The binder covers a patch of strands and adjoining loops, where aromatic and aliphatic side chains lie among charged ones. The target is a killer toxin Kp4 domain-containing protein from Pleosporineae, possibly just one domain of it, and the binder is a 64-residue helical minibinder. All structures and all shifts in binding described here are computed, and none has been checked by measurement.

Target: MKPTNLLLASLVTIGVSADWCKDRWVYCGRSLLNKGNYLEDIRHALQKAGESGDDAHVTDSLFYCNGRKDINGIDFIKFCGRSECRNRGILRDDNCDD

Starting binder: NQLREFEARSAQIVQQVGQATEQQREENHQFIPRWLAGNIDTPEGRRAFRRFRRGMRAAEAAAQ

Predicted starting complex, target first:
Amino acid sequence: MKPTNLLLASLVTIGVSADWCKDRWVYCGRSLLNKGNYLEDIRHALQKAGESGDDAHVTDSLFYCNGRKDINGIDFIKFCGRSECRNRGILRDDNCDD
Amino acid sequence: NQLREFEARSAQIVQQVGQATEQQREENHQFIPRWLAGNIDTPEGRRAFRRFRRGMRAAEAAAQ
């Protein structure tokens, strides 16, 4: 379970998902941010790939959940374009807008 | 052709579960996202990826 940075212990359970990404699944960056504290992991993956770390790349790139449980647990796939990465729900991999 | 190549490589990765060297595991981790970049947006690519995922799950369960 990916740890979530929480400022108030008494509110730790409100609106926060602590689930790790599913092994061998594909997520938009926004989907990962909804699941947990993935911002640093996303920026790390973008940097490793030589991609921009701007807000659009953070939210609208696709990432592969590779099974590792550290900062290297997601790998950059591609940038979909600003606002073009689509969350497809829990039963499908995310993808770029068709 | 690229899909046929992925099917062959992914079957090989599945067969290596439990016996892959660290170098092989690293090579596999680099291969999958690169292939996905070119193929995740097609129905055929998504089907091949789902088959790979199912194969890995089954192989990992058998290795436990």
């Amino acid at each position: 379970m990916k740890p979530t940075n929480l400022l108030l212990a008494s509110l730790v359970t409100i609106g926060v998902s602590a689930d790790w990404c599913k092994d061998r699944w594909v997520y938009c960056g926004r989907s990962l941010l909804n699941k947990g504290n993935y911002l640093e992991d996303i920026r790390h993956a973008l940097q490793k790939a030589g991609e921009s770390g701007d807000d659009a790349h953070v939210t609208d790139s696709l990432f592969y959940c590779n099974g590792r449980k550290d900062i290297n647990g997601i790998d950059f796939i591609k940038f979909c374009g600003r606002s073009e990465c689509r969350n497809r729900g829990i039963l499908r991999d995310d993808n770029c807008d068709d | 052709n690229q899909l046929r190549e992925f099917e062959a490589r992914s079957a090989q990765i599945v067969q290596q579960v439990g016996q892959a060297t660290e170098q092989q595991r690293e090579e596999n981790h680099q291969f999958i996202p690169r292939w996905l970049a070119g193929n995740i947006d097609t129905p055929e690519g998504r089907r091949a990826f789902r088959r790979f995922r199912r194969g890995m799950r089954a192989a990992e369960a058998a290795a436990q």

At the start, binder helix 2 lies across the target's Y64, D75 and I77 and reaches R68. Helix 3 runs past the target's R24, W25, V26 and D93, and the loop between the two helices meets the target's K78 and C96. Every change is made in the binder, and each trial is compared with the parent, the best design up to that point.

Trial 1 makes I32->V in helix 2, where the isoleucine rests against target Y64. The predicted affinity is essentially unaltered, and the parent stays. Valine still reaches the ring, so a slightly smaller hydrophobic side chain seems to be enough.

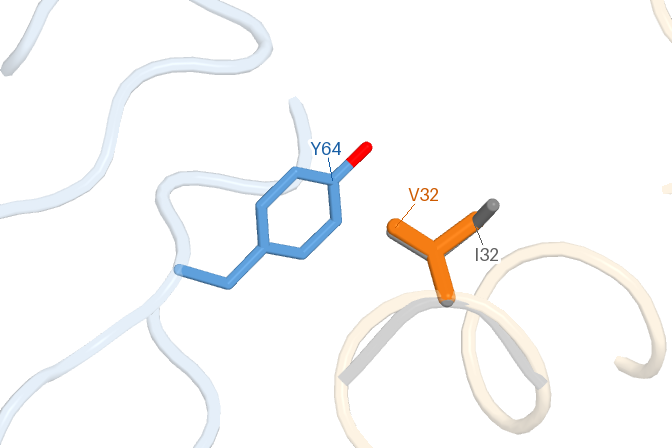
I32->V beside target Y64, with the old side chain in gray, the new one in orange and the target in blue. Throughout, dashed lines are the polar contacts of just the one model drawn; a bond that most other predictions lack is treated as absent in the text.

Trial 2 makes F49->G in helix 3. The phenylalanine sits among target R24, V26, Y64 and D93. The model flags this as probably far looser than the parent, and it is dropped. The variant cannot be placed on the target with confidence. Glycine likely leaves a hole in the middle of the interface, and it may also weaken the helix.

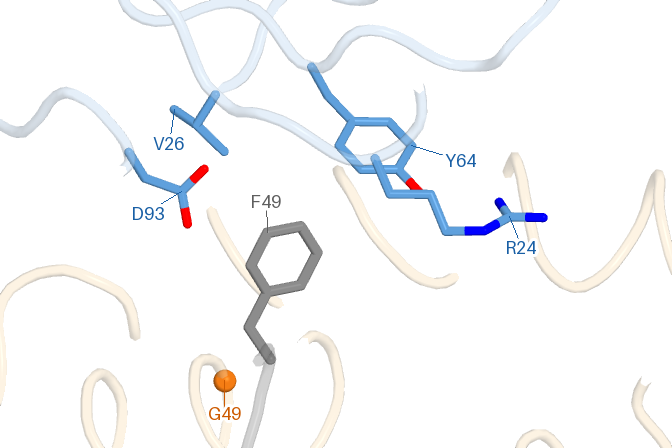
F49->G with target R24, V26, Y64 and D93.

Trial 3 tries I32->T, again at the residue that leans on target Y64. If tested, it is expected to come out far behind the parent. Threonine makes no lasting contact. Binder H29 and P33 lose their packing against target R68 and Y64, while binder L36 and A37 gain contacts with target V26 and K78. Threonine is about the size of the tolerated valine, which points to its polar hydroxyl, rather than its size, as the problem.

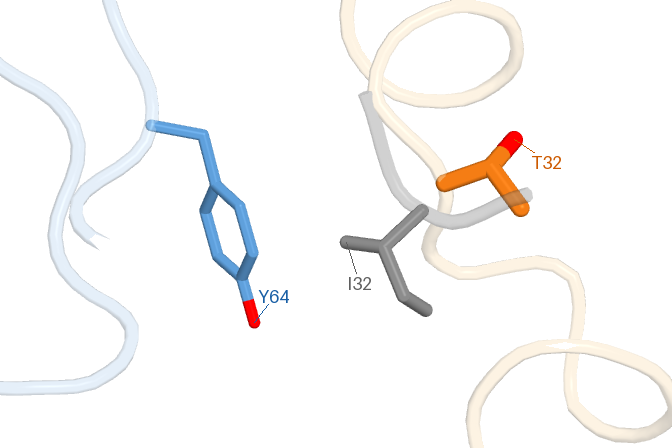
I32->T beside target Y64.

Trial 4 makes R53->H in helix 3. The arginine lies along target R24 and W25, hydrogen bonds to the R24 backbone and forms a salt bridge with target D93. Predicted affinity is severely compromised. Histidine still touches R24 and W25 but makes neither polar link, probably because it is too short and mostly uncharged.

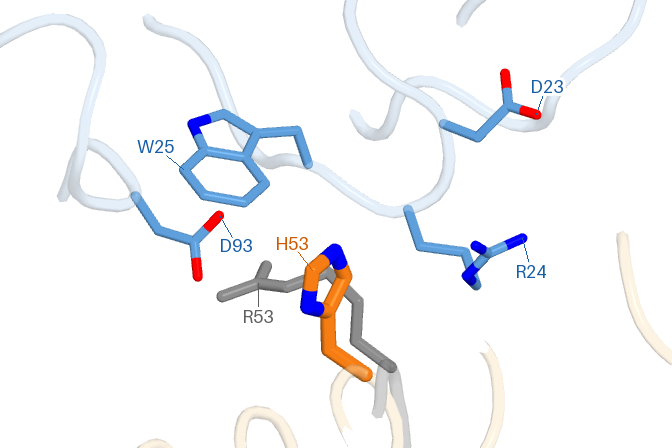
R53->H with target D23, R24, W25 and D93.

Trial 5 combines R46->I, R50->A and M56->S in helix 3. The arginines only graze target N95 and D93, respectively, and the methionine lies against target R24. The set is flagged as probably looser than the parent in the model. I46 and A50 have no stable contacts, while S56 still meets R24. Binder P33 loses target Y64, and binder E60 comes close to the like-charged target D23. Less positive charge near an acidic loop, or less cover over R24, could be responsible, but the trial cannot separate them.

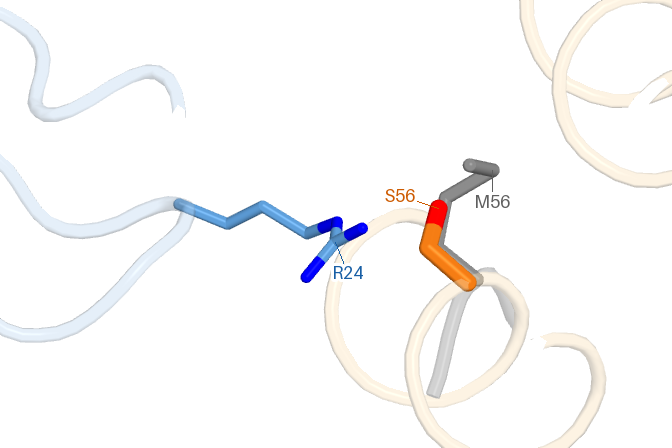
M56->S beside target R24.

Trial 6 combines H29->N, I32->L and R46->T. In the parent, H29 touches and hydrogen bonds to target R68, I32 contacts target Y64, and R46 brushes target N95. In a test, this variant is predicted to finish level with the parent, so it is not kept. N29 settles against target N66, L32 keeps Y64, and T46 holds no contact. Binder E22 gains a salt bridge with R68, which may offset the lost histidine bond.

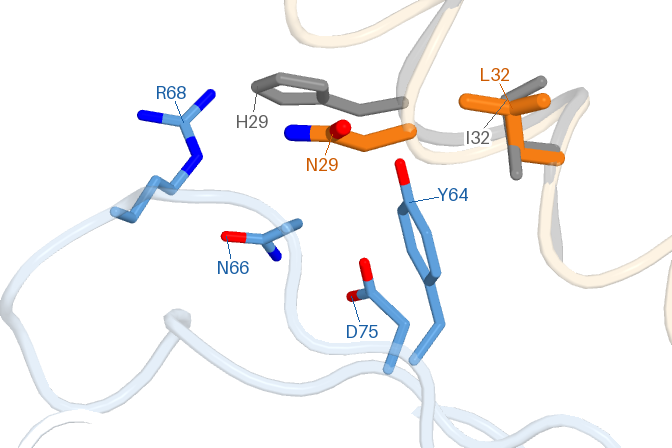
H29->N and I32->L with target Y64, N66, R68 and D75.

Trial 7 makes R25->I in helix 2, where the arginine has no lasting contact with the target. Predicted affinity is improved, and the variant becomes the parent. I25 itself only skims target R68. Further away, binder L36 gains packing with target V26, the A37 backbone bonds to target K78, and D41 bonds to target N95. Removing a positive charge near R68 may help the helix settle, though the direct contact explains little.

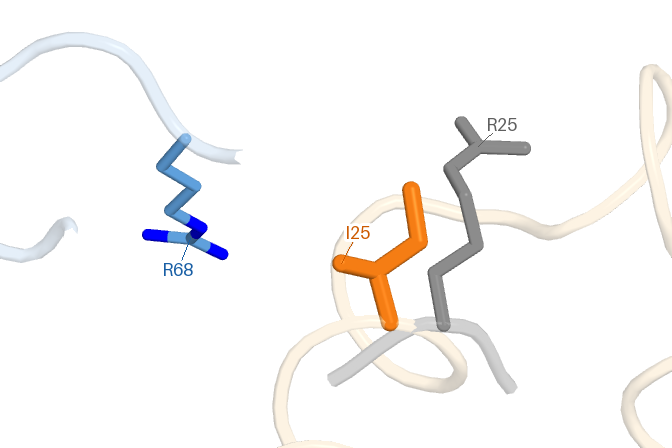
R25->I near target R68.

Trial 8 makes D41->N in the loop. The aspartate forms a salt bridge with target K78, bonds to target N95 and the C96 backbone, and rests on C96, but it also sits near the like-charged target D98. The model marks the change as probably indistinguishable from the parent, which stays. Asparagine gives up the salt bridge, keeps N95 and C96, and hydrogen bonds to D98. The lost attraction and the relieved repulsion seem to cancel.

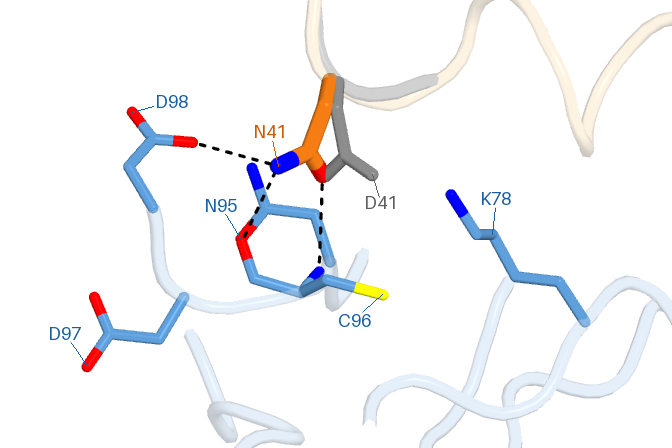
D41->N with target K78, N95, C96, D97 and D98.

Trial 9 combines E26->I, H29->F and E60->Q. Binder E26 and E60 form salt bridges with target R68 and R24, respectively, and H29 touches target N66 and bonds to R68. If tested, the combination is expected to trail the parent. I26 loses contact, F29 meets only N66, and Q60 hardly reaches R24. Giving up these polar links to the target's arginines is a plausible cost, though no single change can be blamed.

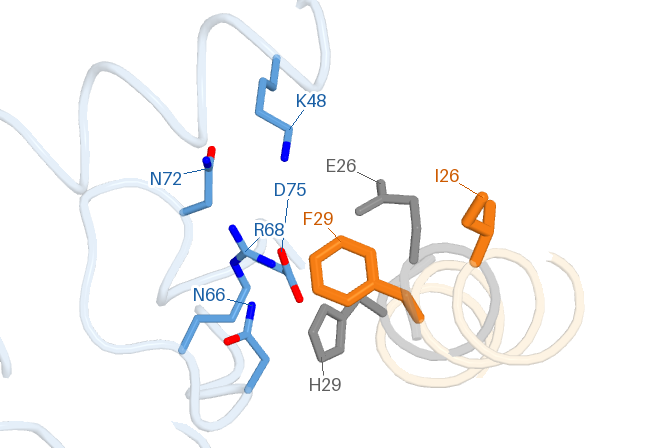
H29->F and E26->I with target K48, N66, R68, N72 and D75.

Trial 10 combines H29->D, D41->N and A58->E. H29 contacts target N66 and R68, D41 contacts target K78, N95 and C96 close to D98, and A58 in helix 3 has no steady partner. The computed affinity improves, and all three changes carry forward. D29 forms a salt bridge with R68, N41 again bonds to N95, C96 and D98, and E58 stays clear of the target. Since D41->N alone made no clear difference, the new salt bridge is a reasonable guess at the cause, but an indirect effect of E58 or of the combination remains possible.

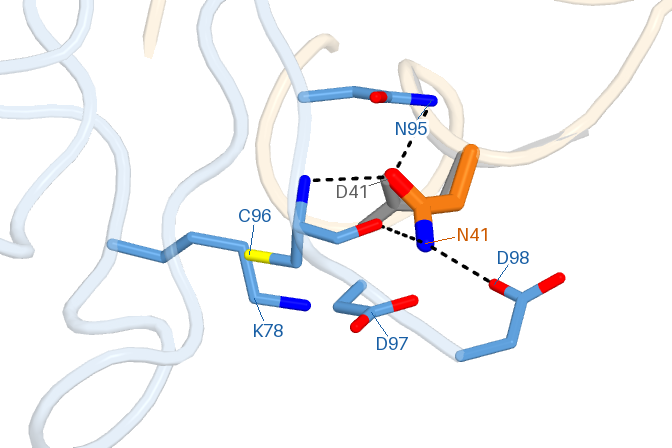
D41->N with target K78, N95, C96, D97 and D98.

Trial 11 makes F52->W in helix 3, where the phenylalanine lightly touches target R24 and Y64. It is flagged as probably much looser than the parent in the model. Tryptophan presses against R24, and the parent's salt bridge between binder E22 and target R68 disappears, as does the closeness of binder E60 to target D23. The larger ring may shift how the helices sit, but the contacts do not account for so large a drop.

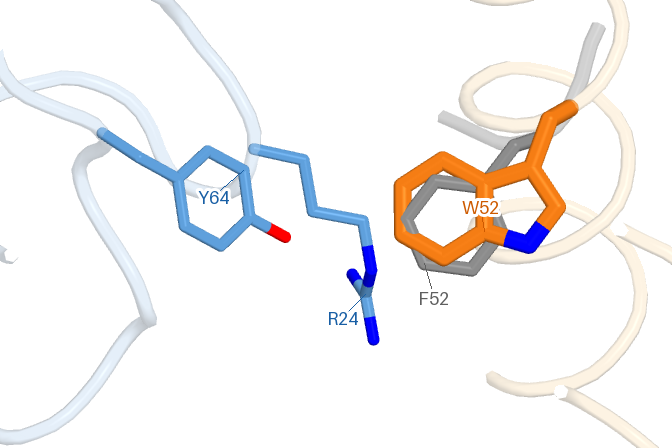
F52->W with target R24 and Y64.

Trial 12 makes E60->K in helix 3. The glutamate pairs with target R24 while lying near the like-charged target D23. A test is predicted to put it level with the parent, and E60 stays. Lysine reverses the arrangement, pairing with D23 and lying near R24. Either charge apparently buys one attraction at the price of one repulsion.

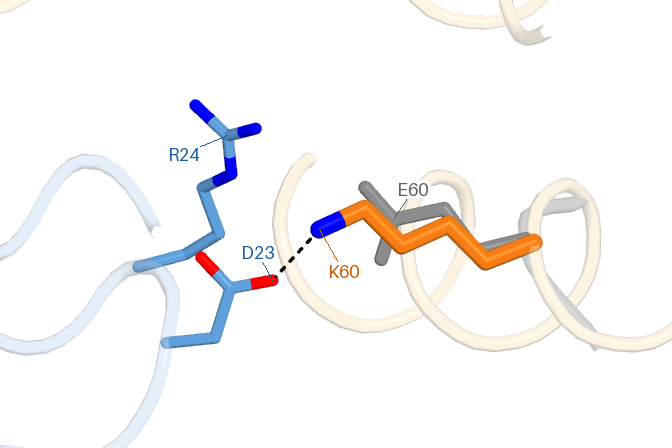
E60->K with target D23 and R24.

Trial 13 makes P33->A in helix 2, where the proline sits against target Y64, D75 and I77. Predicted affinity is improved, and this is the new parent. Alanine makes only light contact with target D75, F76 and I77. Binder Q30 now bonds to D75, and binder E26 gains a salt bridge with target K48 while also nearing D75. The link from binder E22 to target R68 is lost. Alanine restores a backbone hydrogen bond donor, so a more regular helix may be positioning its neighbours better.

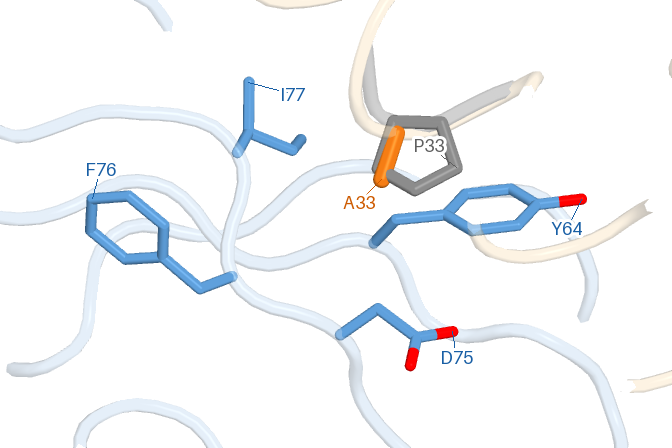
P33->A with target Y64, D75, F76 and I77.

Trial 14 combines A33->W, A37->Q and F49->I. A33 grazes target D75, F76 and I77, A37 touches I77 and bonds through its backbone to target K78, and F49 nestles among target R24, V26, Y64 and D93. The model flags the set as probably far looser than the parent. No reliable bound arrangement emerges. Larger residues may crowd helix 2 off the strand, and isoleucine may fill the phenylalanine's space poorly, but their shares are unknown.

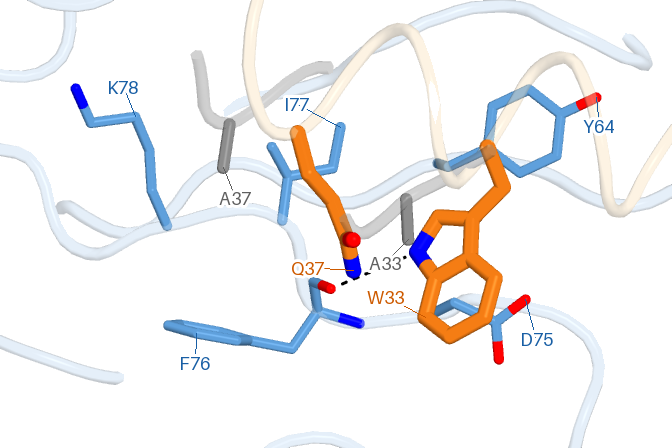
A33->W and A37->Q with target Y64, D75, F76, I77 and K78.

Trial 15 makes F49->W, replacing the ring that meets target R24, V26, Y64 and D93. If tested, it is expected to fall behind the parent. Tryptophan keeps R24, V26 and Y64 and adds a hydrogen bond to the R24 backbone, but it loses D93. Binder Q30 also loses its bond to target D75, and binder E26 moves away from that residue. Together with the glycine result, this suggests a space that needs filling and suits phenylalanine better than a larger ring.

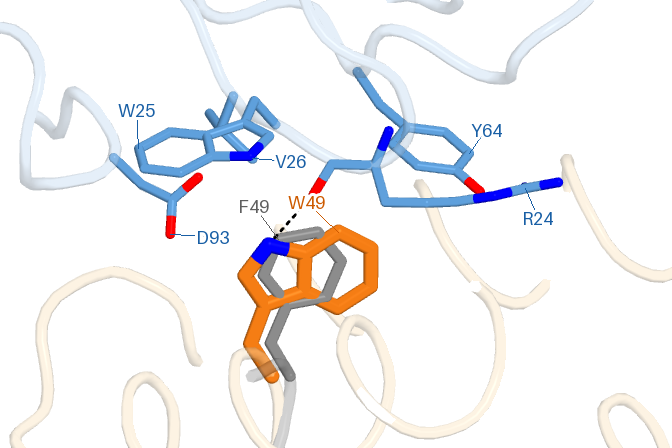
F49->W with target R24, W25, V26, Y64 and D93.

Trial 16 combines I32->L, A33->Y and R53->D. I32 rests on target Y64, A33 skims target D75, F76 and I77, and R53 engages target R24, W25 and D93. Predicted affinity is badly compromised, and the model finds no dependable way to seat the binder. Leucine was tolerated in trial 6, so suspicion falls on the bulky tyrosine and on an aspartate where a positive charge used to pair with D93. Neither is tried alone.

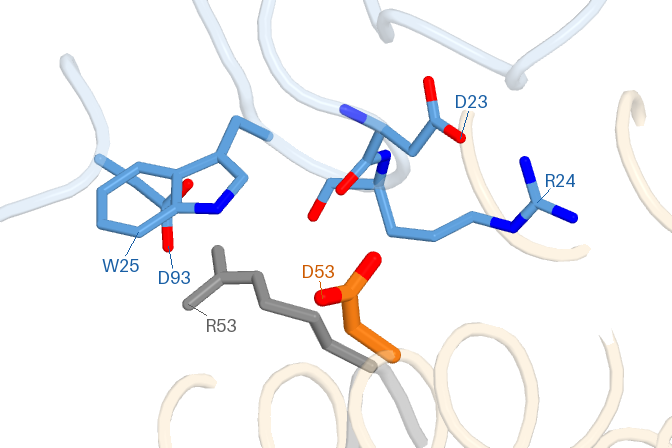
R53->D with target D23, R24, W25 and D93, the variant laid onto the parent's pose.

The best design overall comes from trial 13 and carries R25->I, H29->D, P33->A, D41->N and A58->E. It is predicted to bind far better than the starting design, and its interface is modelled with confidence.

Final binder: NQLREFEARSAQIVQQVGQATEQQIEENDQFIARWLAGNINTPEGRRAFRRFRRGMREAEAAAQ

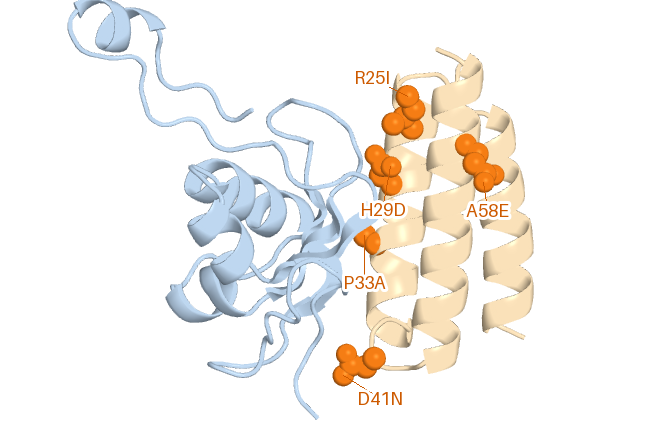
The whole final complex, with the target in pale blue, the binder in pale orange and the side chains that differ from the start as orange spheres.

The predictions favor a well-fitted hydrophobic centre over target V26, Y64 and I77. That means phenylalanine at binder position 49 and an aliphatic residue at 32, with binder L36 and A37 alongside, though those two are never varied alone. Alanine is preferred to proline at 33. Beside this centre, the predictions favor arginine at 53, which can reach both target D93 and the R24 backbone, with binder M56 and phenylalanine at 52 kept next to R24.

Around target K48 and R68, the best modelled design has acidic residues at binder positions 26 and 29 and isoleucine in place of arginine at 25. Positions facing mixed charges are more forgiving, with aspartate or asparagine serving at 41 and glutamate or lysine at 60. The predictions argue against threonine at 32, glycine or tryptophan at 49, tryptophan at 52 and histidine at 53. Bulky residues at 33 or 37, an acid at 53 and the removal of polar partners for target R68 also look risky, although that evidence comes only from combined changes.